Mutating a minibinder against a DUF4123 domain-containing protein

A tryptophan, set in a helical stretch, is the bulkiest landmark of this site on the target, a DUF4123 domain-containing protein from Enterobacterales. Elsewhere the site mixes hydrophobic side chains with arginines and acidic residues.

Target sequence: MMADELNTHLNAYGLVCGLQYERYFRKELVYEKAVVLPLFRTYPDAEIAWSGPWIIRLDAAPMYREQLLELAQKYPSVTWIKSENDIDLLASHLAQQLNVRLEDGRIALFRFYDPRVLHRIKDILAPPQREEMLQGIAEWRYSFSGSDYAIYSNAEGLAS

Starting minibinder, 66 residues: MIRIIYALSAFLTKEEKKYIDKFEELSKNGTAEDLKQLLIEIDDSPIPPNPKKMLKHIVEVYLKKR

Predicted complex (target, then binder):
Amino acid sequence: MMADELNTHLNAYGLVCGLQYERYFRKELVYEKAVVLPLFRTYPDAEIAWSGPWIIRLDAAPMYREQLLELAQKYPSVTWIKSENDIDLLASHLAQQLNVRLEDGRIALFRFYDPRVLHRIKDILAPPQREEMLQGIAEWRYSFSGSDYAIYSNAEGLAS
Amino acid sequence: MIRIIYALSAFLTKEEKKYIDKFEELSKNGTAEDLKQLLIEIDDSPIPPNPKKMLKHIVEVYLKKR
């Protein structure tokens, strides 16, 4: 099928809050090269990396896919990303997006890995900010208030 | 430290949030001794071990920086 062929270039990722994962499964996510990576990588965030956002390559880790599906039903803790990039490139991009420079020069944390935050910001991001956030991300899905939502990088029908 | 608390706040239980709120108040208006007492209160709490270690870590890092 044409849709299946178009998706063969896209890797499937889960973006999950480590604190909620540990709370639910009673074990921490553990770094696994090329499969499970934390996004809190620099001081001070790195000191609590286990509890922060993690990116997981679901194609390579079907056990995590089942766990994240279950977790997402209990807590606002999981979003789903389709990307043609490998996990290292995607993780580097997302880790950078955690940091937003404010007008006064302060660096704030962008909590996009919380589906409630992601749902709110999808309606207020300016086009350049949206394009930057979605760089290398074809589709970003999440559940909010019992409904499923998707954010697509290609919004050319809306571009002017 | 504010950044870490913001990162965690939306995902905390009611009990955990109580201790974060107390930490924030004491970091502004409290002494180092007040914060050491907070560590004892966190230890004595019903919070599970991993979140408990996380909360203590937050307080301990702040104490090292004062």
């Amino acid at each position: 099928m044409m849709a299946d062929e178009l998706n063969t270039h896209l890797n499937a990722y889960g973006l999950v809050c480590g604190l909620q994962y540990e709370r639910y499964f009673r074990k921490e996510l553990v770094y696994e090269k090329a499969v499970v990576l934390p996004l809190f990588r620099t001081y001070p965030d790195a000191e609590i990396a286990w509890s922060g956002p993690w990116i997981i390559r679901l194609d390579a880790a079907p056990m995590y896919r089942e766990q994240l599906l279950e977790l997402a039903q209990k807590y606002p803790s999981v979003t789903w990303i389709k990307s043609e990039n490998d996990i290292d490139l995607l993780a580097s991009h997302l880790a950078q997006q955690l940091n937003v420079r404010l007008e006064d020069g302060r660096i704030a944390l962008f909590r996009f890995y919380d589906p409630r935050v992601l749902h709110r910001i999808k309606d207020i991001l300016a086009p350049p900010q949206r394009e930057e956030m979605l760089q290398g991300i074809a589709e970003w899905r999440y559940s909010f208030s019992g409904s499923d939502y998707a954010i697509y990088s290609n919004a050319e029908g809306l571009a002017s | 430290m504010i950044r870490i608390i913001y990162a965690l706040s939306a995902f905390l239980t009611k009990e955990e949030k109580k201790y974060i709120d107390k930490f924030e108040e004491l970091s502004k208006n409290g002494t180092a001794e007040d914060l050491k007492q907070l560590l004892i209160e966190i230890d004595d709490s019903p919070i599970p071990p991993n979140p408990k270690k996380m909360l203590k870590h937050i307080v301990e890092v702040y104490l090292k920086k004062r």

Every structure here, and every verdict on whether binding rises, falls or holds, comes from computation rather than measurement. Each mutant is made from and compared with the parent, the best binder so far.

Q: What does A7D+L12R+E16D+P51V do to the starting binder? A7, in helix 1, rests against target F40 and L109, with a backbone hydrogen bond to Y113. Binder E16 forms a salt bridge with target R23, loop residue L12 grazes target L19 and R23, and P51 in helix 4 grazes target E22 and W50.

A: Computed binding goes down, and the mutant has no reliable modelled placement. Burying an aspartate among hydrophobic residues is a plausible cause, but the mutations cannot be separated.

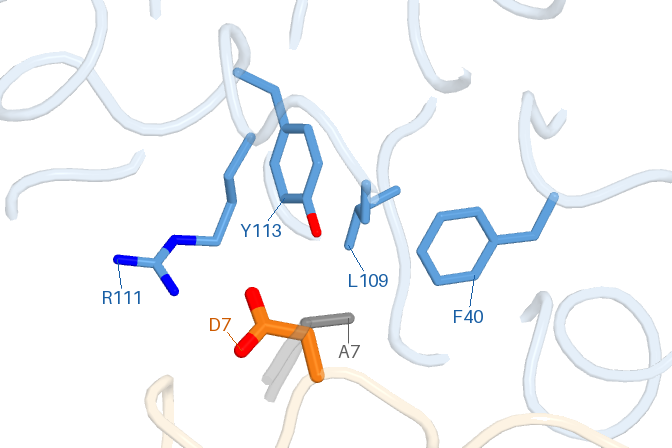
A7D is overlaid on the parent's pose near target F40, L109, R111 and Y113, with the old side chain gray, the new one orange and target residues blue. Each close-up shows one of several predicted models, with close polar atoms joined by dashes; the text counts only contacts that most of the models share.

Q: What about A7K alone, at the same spot against target F40 and L109?

A: Computed binding goes down sharply. No dependable complex emerges, probably because a long, charged lysine fits poorly in a hydrophobic space that held only a methyl group.

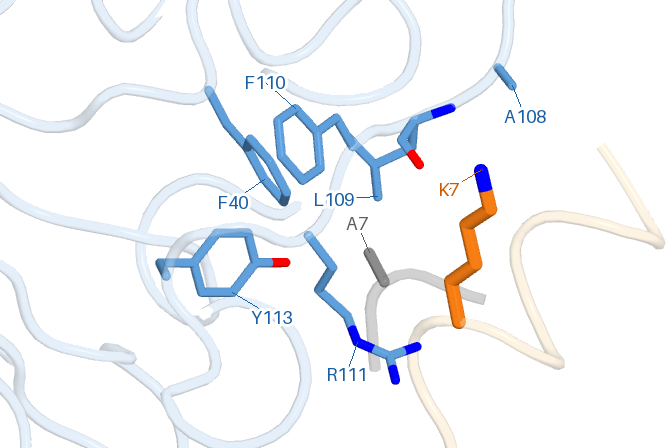
A7K is overlaid on the parent's pose beside target F40, L109 and Y113.

Q: How does S9L fare? The serine, in the loop after helix 1, only brushes target R111.

A: Computed binding goes down, and the binder cannot be placed with confidence. So light a contact does not explain the loss, though this loop position may prefer a polar side chain.

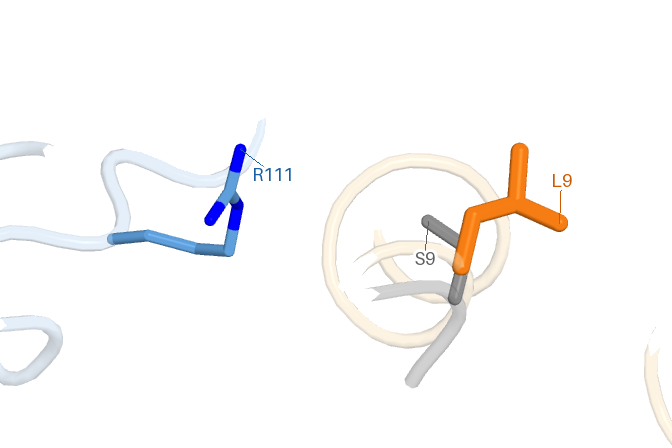
S9L is shown beside target R111.

Q: What follows from R3E+A10L+F11L+E16D? R3 in helix 1 pairs with target D45, hydrogen-bonds to N99 and leans on L109. In the binder's loop, A10 and F11 make backbone hydrogen bonds to target R116 and R23 respectively, and F11 nestles among target C17, Q20, Y113 and D114. Binder E16 pairs with target R23.

A: Computed binding goes down steeply, leaving no trustworthy pose, and the starting design remains the parent. Glutamate may repel target D45, and leucine may fill the ring's space poorly, but neither effect is isolated.

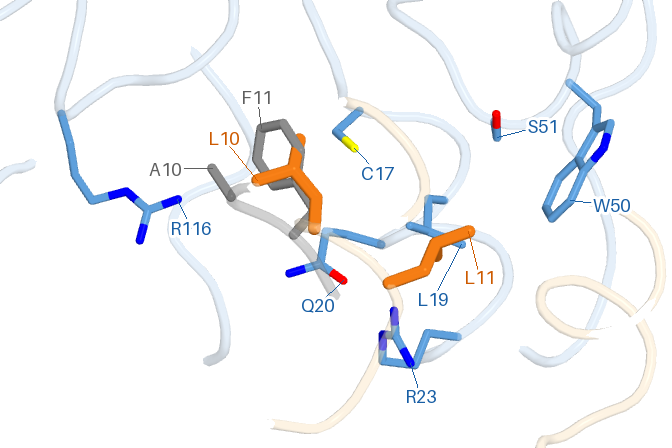
F11L and A10L are overlaid on the parent's pose near target C17, Q20, R23 and R116.

Q: What happens with I4L, where the helix 1 isoleucine lies against target P44 and I48?

A: Computed binding goes up, and this mutant becomes the parent. Leucine meets target F40 and D45 instead, while binder R3 loses its hydrogen bond to target N99. Leucine branches farther from the backbone, which may suit both the helix and this surface.

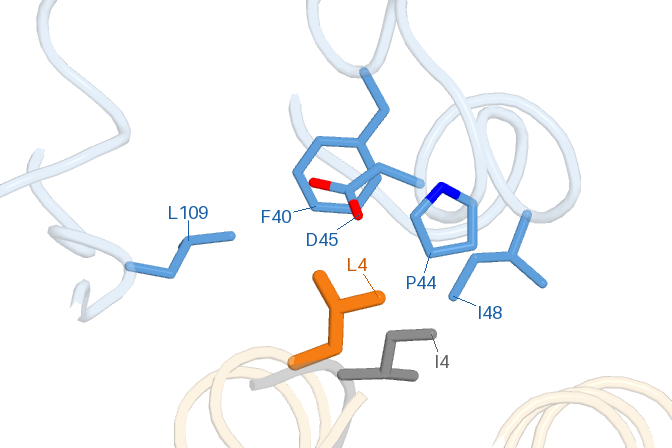
I4L is shown among target F40, P44, D45 and I48.

Q: And A10G? In the parent, this loop alanine touches target R111 and has a backbone hydrogen bond to R116.

A: Computed binding goes up, so the glycine is carried forward. It keeps the bond to target R116 but not the R111 contact. Binder R3 regains target N99, L4 reaches target I48 and Y6 reaches target L109, while A7 leaves target R111 and M54 leaves target W50. Glycine's flexibility may let the loop and helix 1 settle more comfortably.

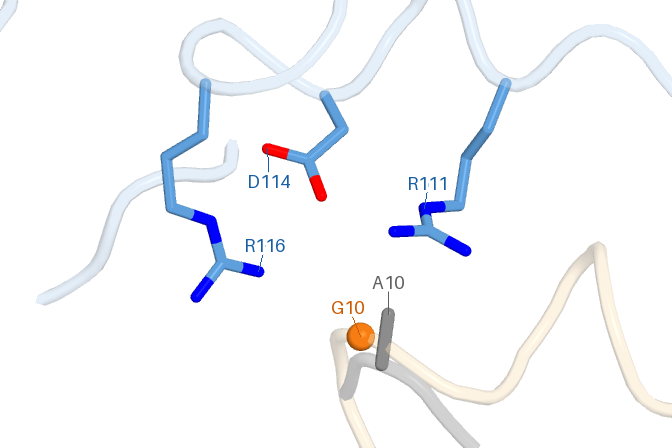
A10G is shown with target R111, D114 and R116.

Q: What is the effect of R3F? The arginine has its salt bridge to target D45 and hydrogen bond to N99, and it runs along target I107, A108 and L109.

A: Computed binding goes down. The ring contacts target F40, D45, L98, N99 and L109, and binder M54 loses target I48. The new packing apparently cannot repay the lost salt bridge and hydrogen bond.

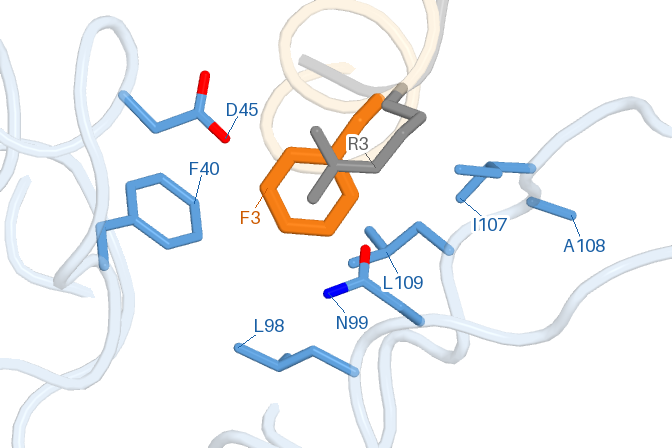
R3F is shown among target F40, D45, L98, N99 and L109.

Q: How does F11M compare? The loop phenylalanine sits among target C17, Q20, R111, Y113 and D114.

A: Computed binding goes down a long way. Methionine keeps target C17, Q20 and D114 and the backbone bond to R23, but gives up R111 and Y113. Binder Y6 and S9 also lose their hydrogen bonds to target R111, suggesting that the rigid ring both fills its pocket and steadies the neighbouring chain.

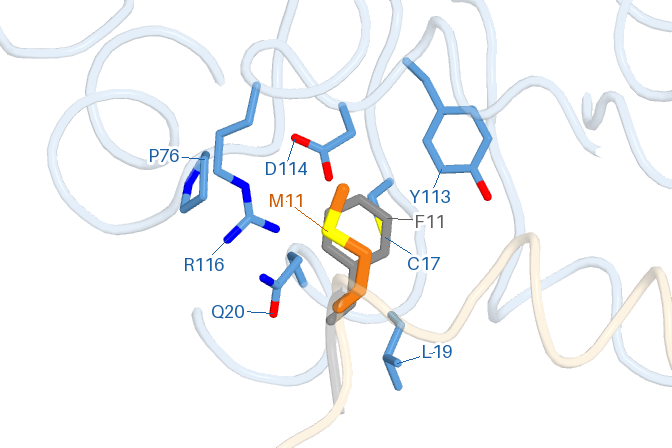
F11M is shown among target C17, Q20, Y113 and D114.

Q: What comes of L8F, at a helix 1 leucine that only skims target L19, I48 and S51?

A: Computed binding goes up, giving a new parent. Phenylalanine presses against those same residues, probably filling a largely hydrophobic gap. Binder S9 now bonds to target R111 through the backbone, while R3 loses target A108 and Y6 loses target L109.

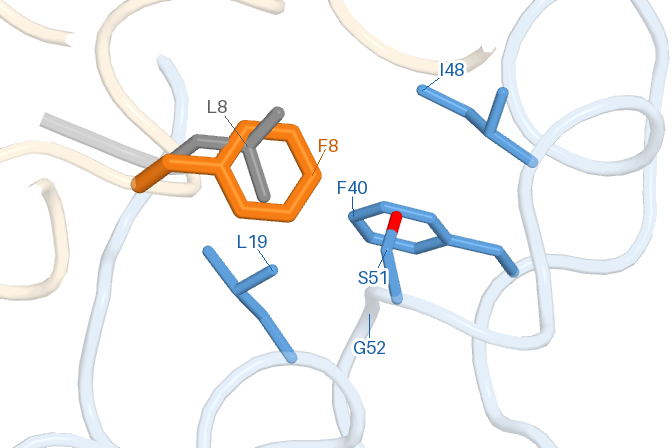
L8F is shown near target L19, I48 and S51.

Q: What does A7Y+T13Q+H57A+I58W do? A7 still faces target F40 and L109, and loop residue T13 touches target R23. In helix 4, H57 hydrogen-bonds to the backbone of target P44 and lies against E47 and I48, while binder I58 grazes target I48.

A: Computed binding goes down heavily, with no convincing placement. Crowding at position 7 and loss of the histidine's bond are both plausible causes, though their shares are unknown.

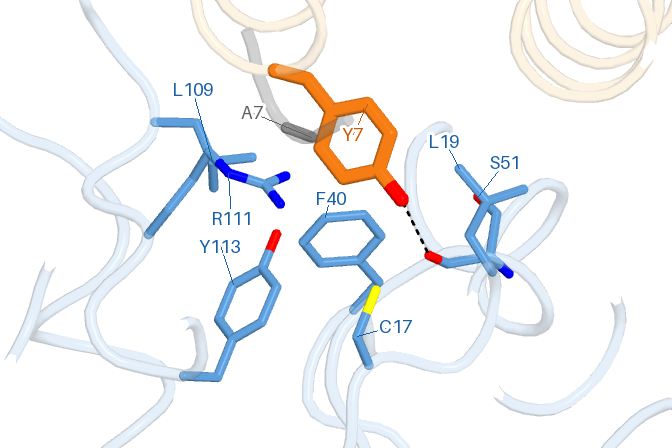
A7Y is shown near target F40, L109, R111 and Y113.

Q: What about K53E, at a helix 4 lysine with no persistent target contact?

A: Computed binding goes down sharply, and the pose becomes uncertain. Direct contacts do not explain this. Helix 4 does face the acidic target residues E22, E28 and E47, so the charge reversal may cause longer-range repulsion.

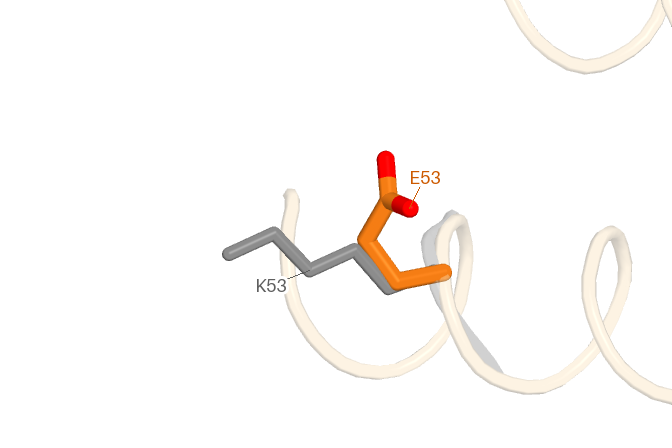
K53E is overlaid on the parent's pose, with no target residue near enough to draw.

Q: How does Y6D fare? This helix 1 tyrosine makes a backbone hydrogen bond to target R111.

A: Computed binding is about level, and the parent stays. Aspartate keeps the bond, which presumably depends little on the side chain.

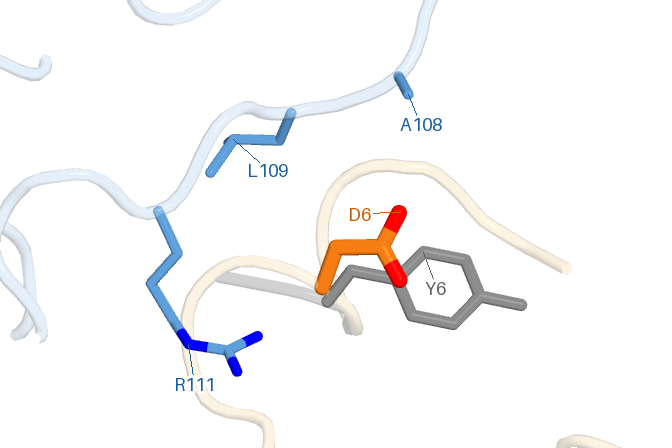
Y6D is shown beside target A108, L109 and R111.

Q: And I5V+Y6D+S9K+E24V? Y6 and S9 have backbone hydrogen bonds to target R111, while I5 in helix 1 and E24 in helix 2 make no lasting target contact.

A: Computed binding goes up, and all four mutations enter the parent. The backbone bonds persist, K9 also lies along target R111, and binder L4 gains target P44. Neither valine engages the target. The lysine's long stem and polar tip may suit this spot better than leucine, but no single mutation can be credited.

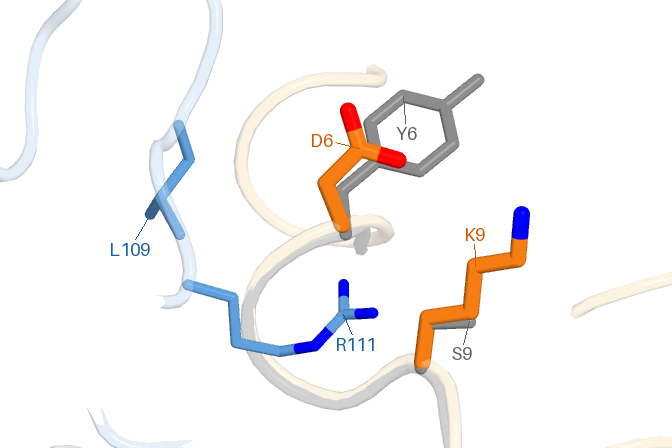
S9K and Y6D are shown with target L109 and R111.

Q: What happens with A7W, replacing the alanine against target F40 and L109?

A: Computed binding goes down by a wide margin. Tryptophan touches target F40, G52, P53, L98, L109, R111 and Y113, yet binder R3 and D6 lose their hydrogen bonds to target N99 and R111, and L4 loses target P44. The ring probably wedges helix 1 out of position. Every replacement tried here is consistent with room for only a small residue.

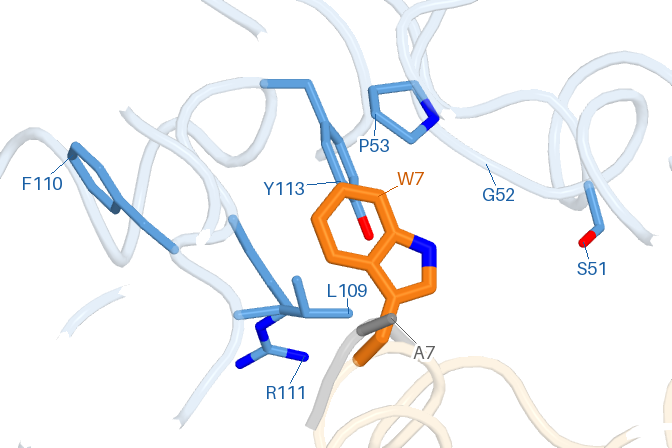
A7W is shown among target G52, P53, L109, R111 and Y113.

Q: What does D6V do, where the aspartate has the backbone bond to target R111?

A: Computed binding holds roughly steady, so the parent keeps D6. Valine preserves the bond and reaches target L109, while binder A7 loses target F40. Position 6 appears to accept quite different side chains.

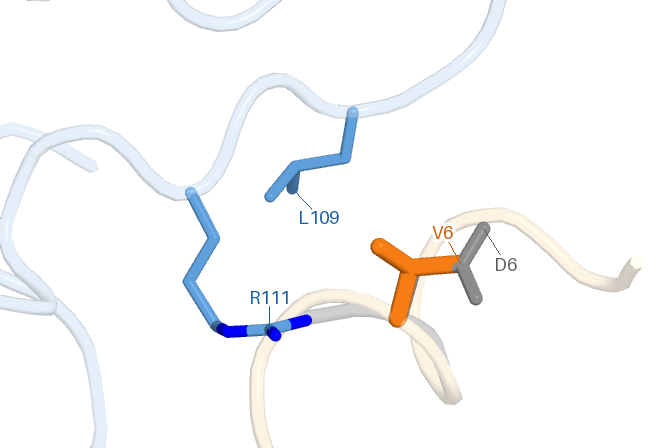
D6V is shown beside target L109 and R111.

Q: How does H57N compare? The helix 4 histidine bonds to the backbone of target P44 and rests on E47 and I48.

A: Computed binding goes down steeply. Asparagine loses the bond and merely brushes target E47 and I48. Contacts shift elsewhere too: binder F8 gains target G52, for example, but A7 loses target L109 and F11 loses target R111. The histidine's reach and flat ring likely help seat the whole binder.

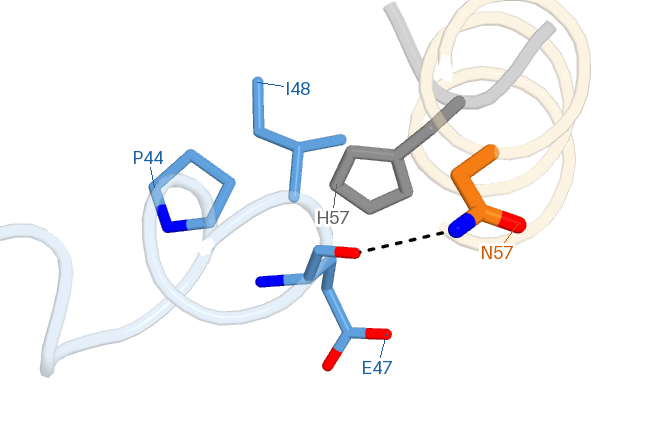
H57N is shown with target P44, E47 and I48.

Q: What is the effect of K64G, at a helix 4 lysine in glancing contact with target Y43?

A: Computed binding is essentially unchanged, and the parent is retained. Glycine makes no sustained contact, suggesting that the lysine adds little to the interface.

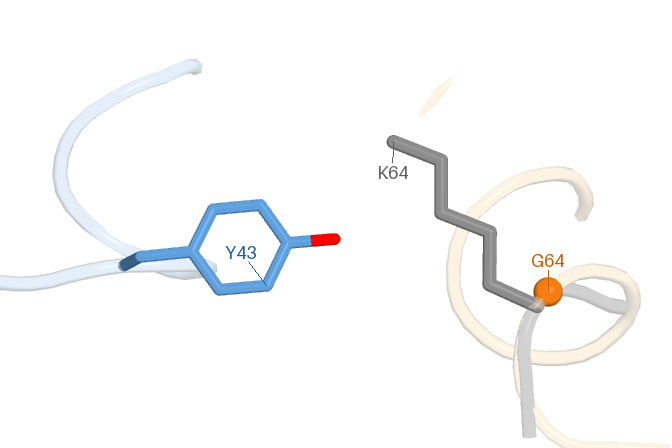
K64G is shown near target Y43.

The best design carries I4L+I5V+Y6D+L8F+S9K+A10G+E24V. Its computed binding is far above that of the start, and its interface is predicted with confidence.

Final sequence: MIRLVDAFKGFLTKEEKKYIDKFVELSKNGTAEDLKQLLIEIDDSPIPPNPKKMLKHIVEVYLKKR

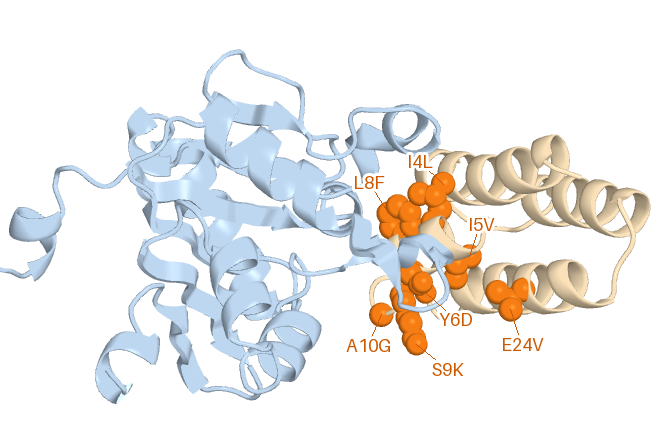
The whole final complex shows the target in pale blue and the binder in pale orange, with side chains that differ from the start as orange spheres.

The predictions favor a binder anchored by helix 1 and the following loop. In that helix they favor arginine at position 3 for target D45 and N99, leucine at 4 near target P44 and I48, a small alanine at 7 against target F40 and L109, and phenylalanine at 8 over target L19, I48 and S51. In the loop they favor glycine at 10 and an aromatic ring at 11 beside target Y113. Positions 6 and 9 hold target R111 through backbone bonds, with wide side-chain freedom at 6.

In helix 4, the predictions favor histidine at 57 and lysine over glutamate at 53, while 64 seems to matter little. The modelled interface also includes binder E16 paired with target R23, N50 bonded to target E22 and E28, and M54 against target L19, I48 and S51, though none is tested alone. The predictions argue against bulk or charge at 7, leucine at 9, an acid at 53, giving up the ring at 11 or 57, and trading the salt bridge at 3 for hydrophobic contact.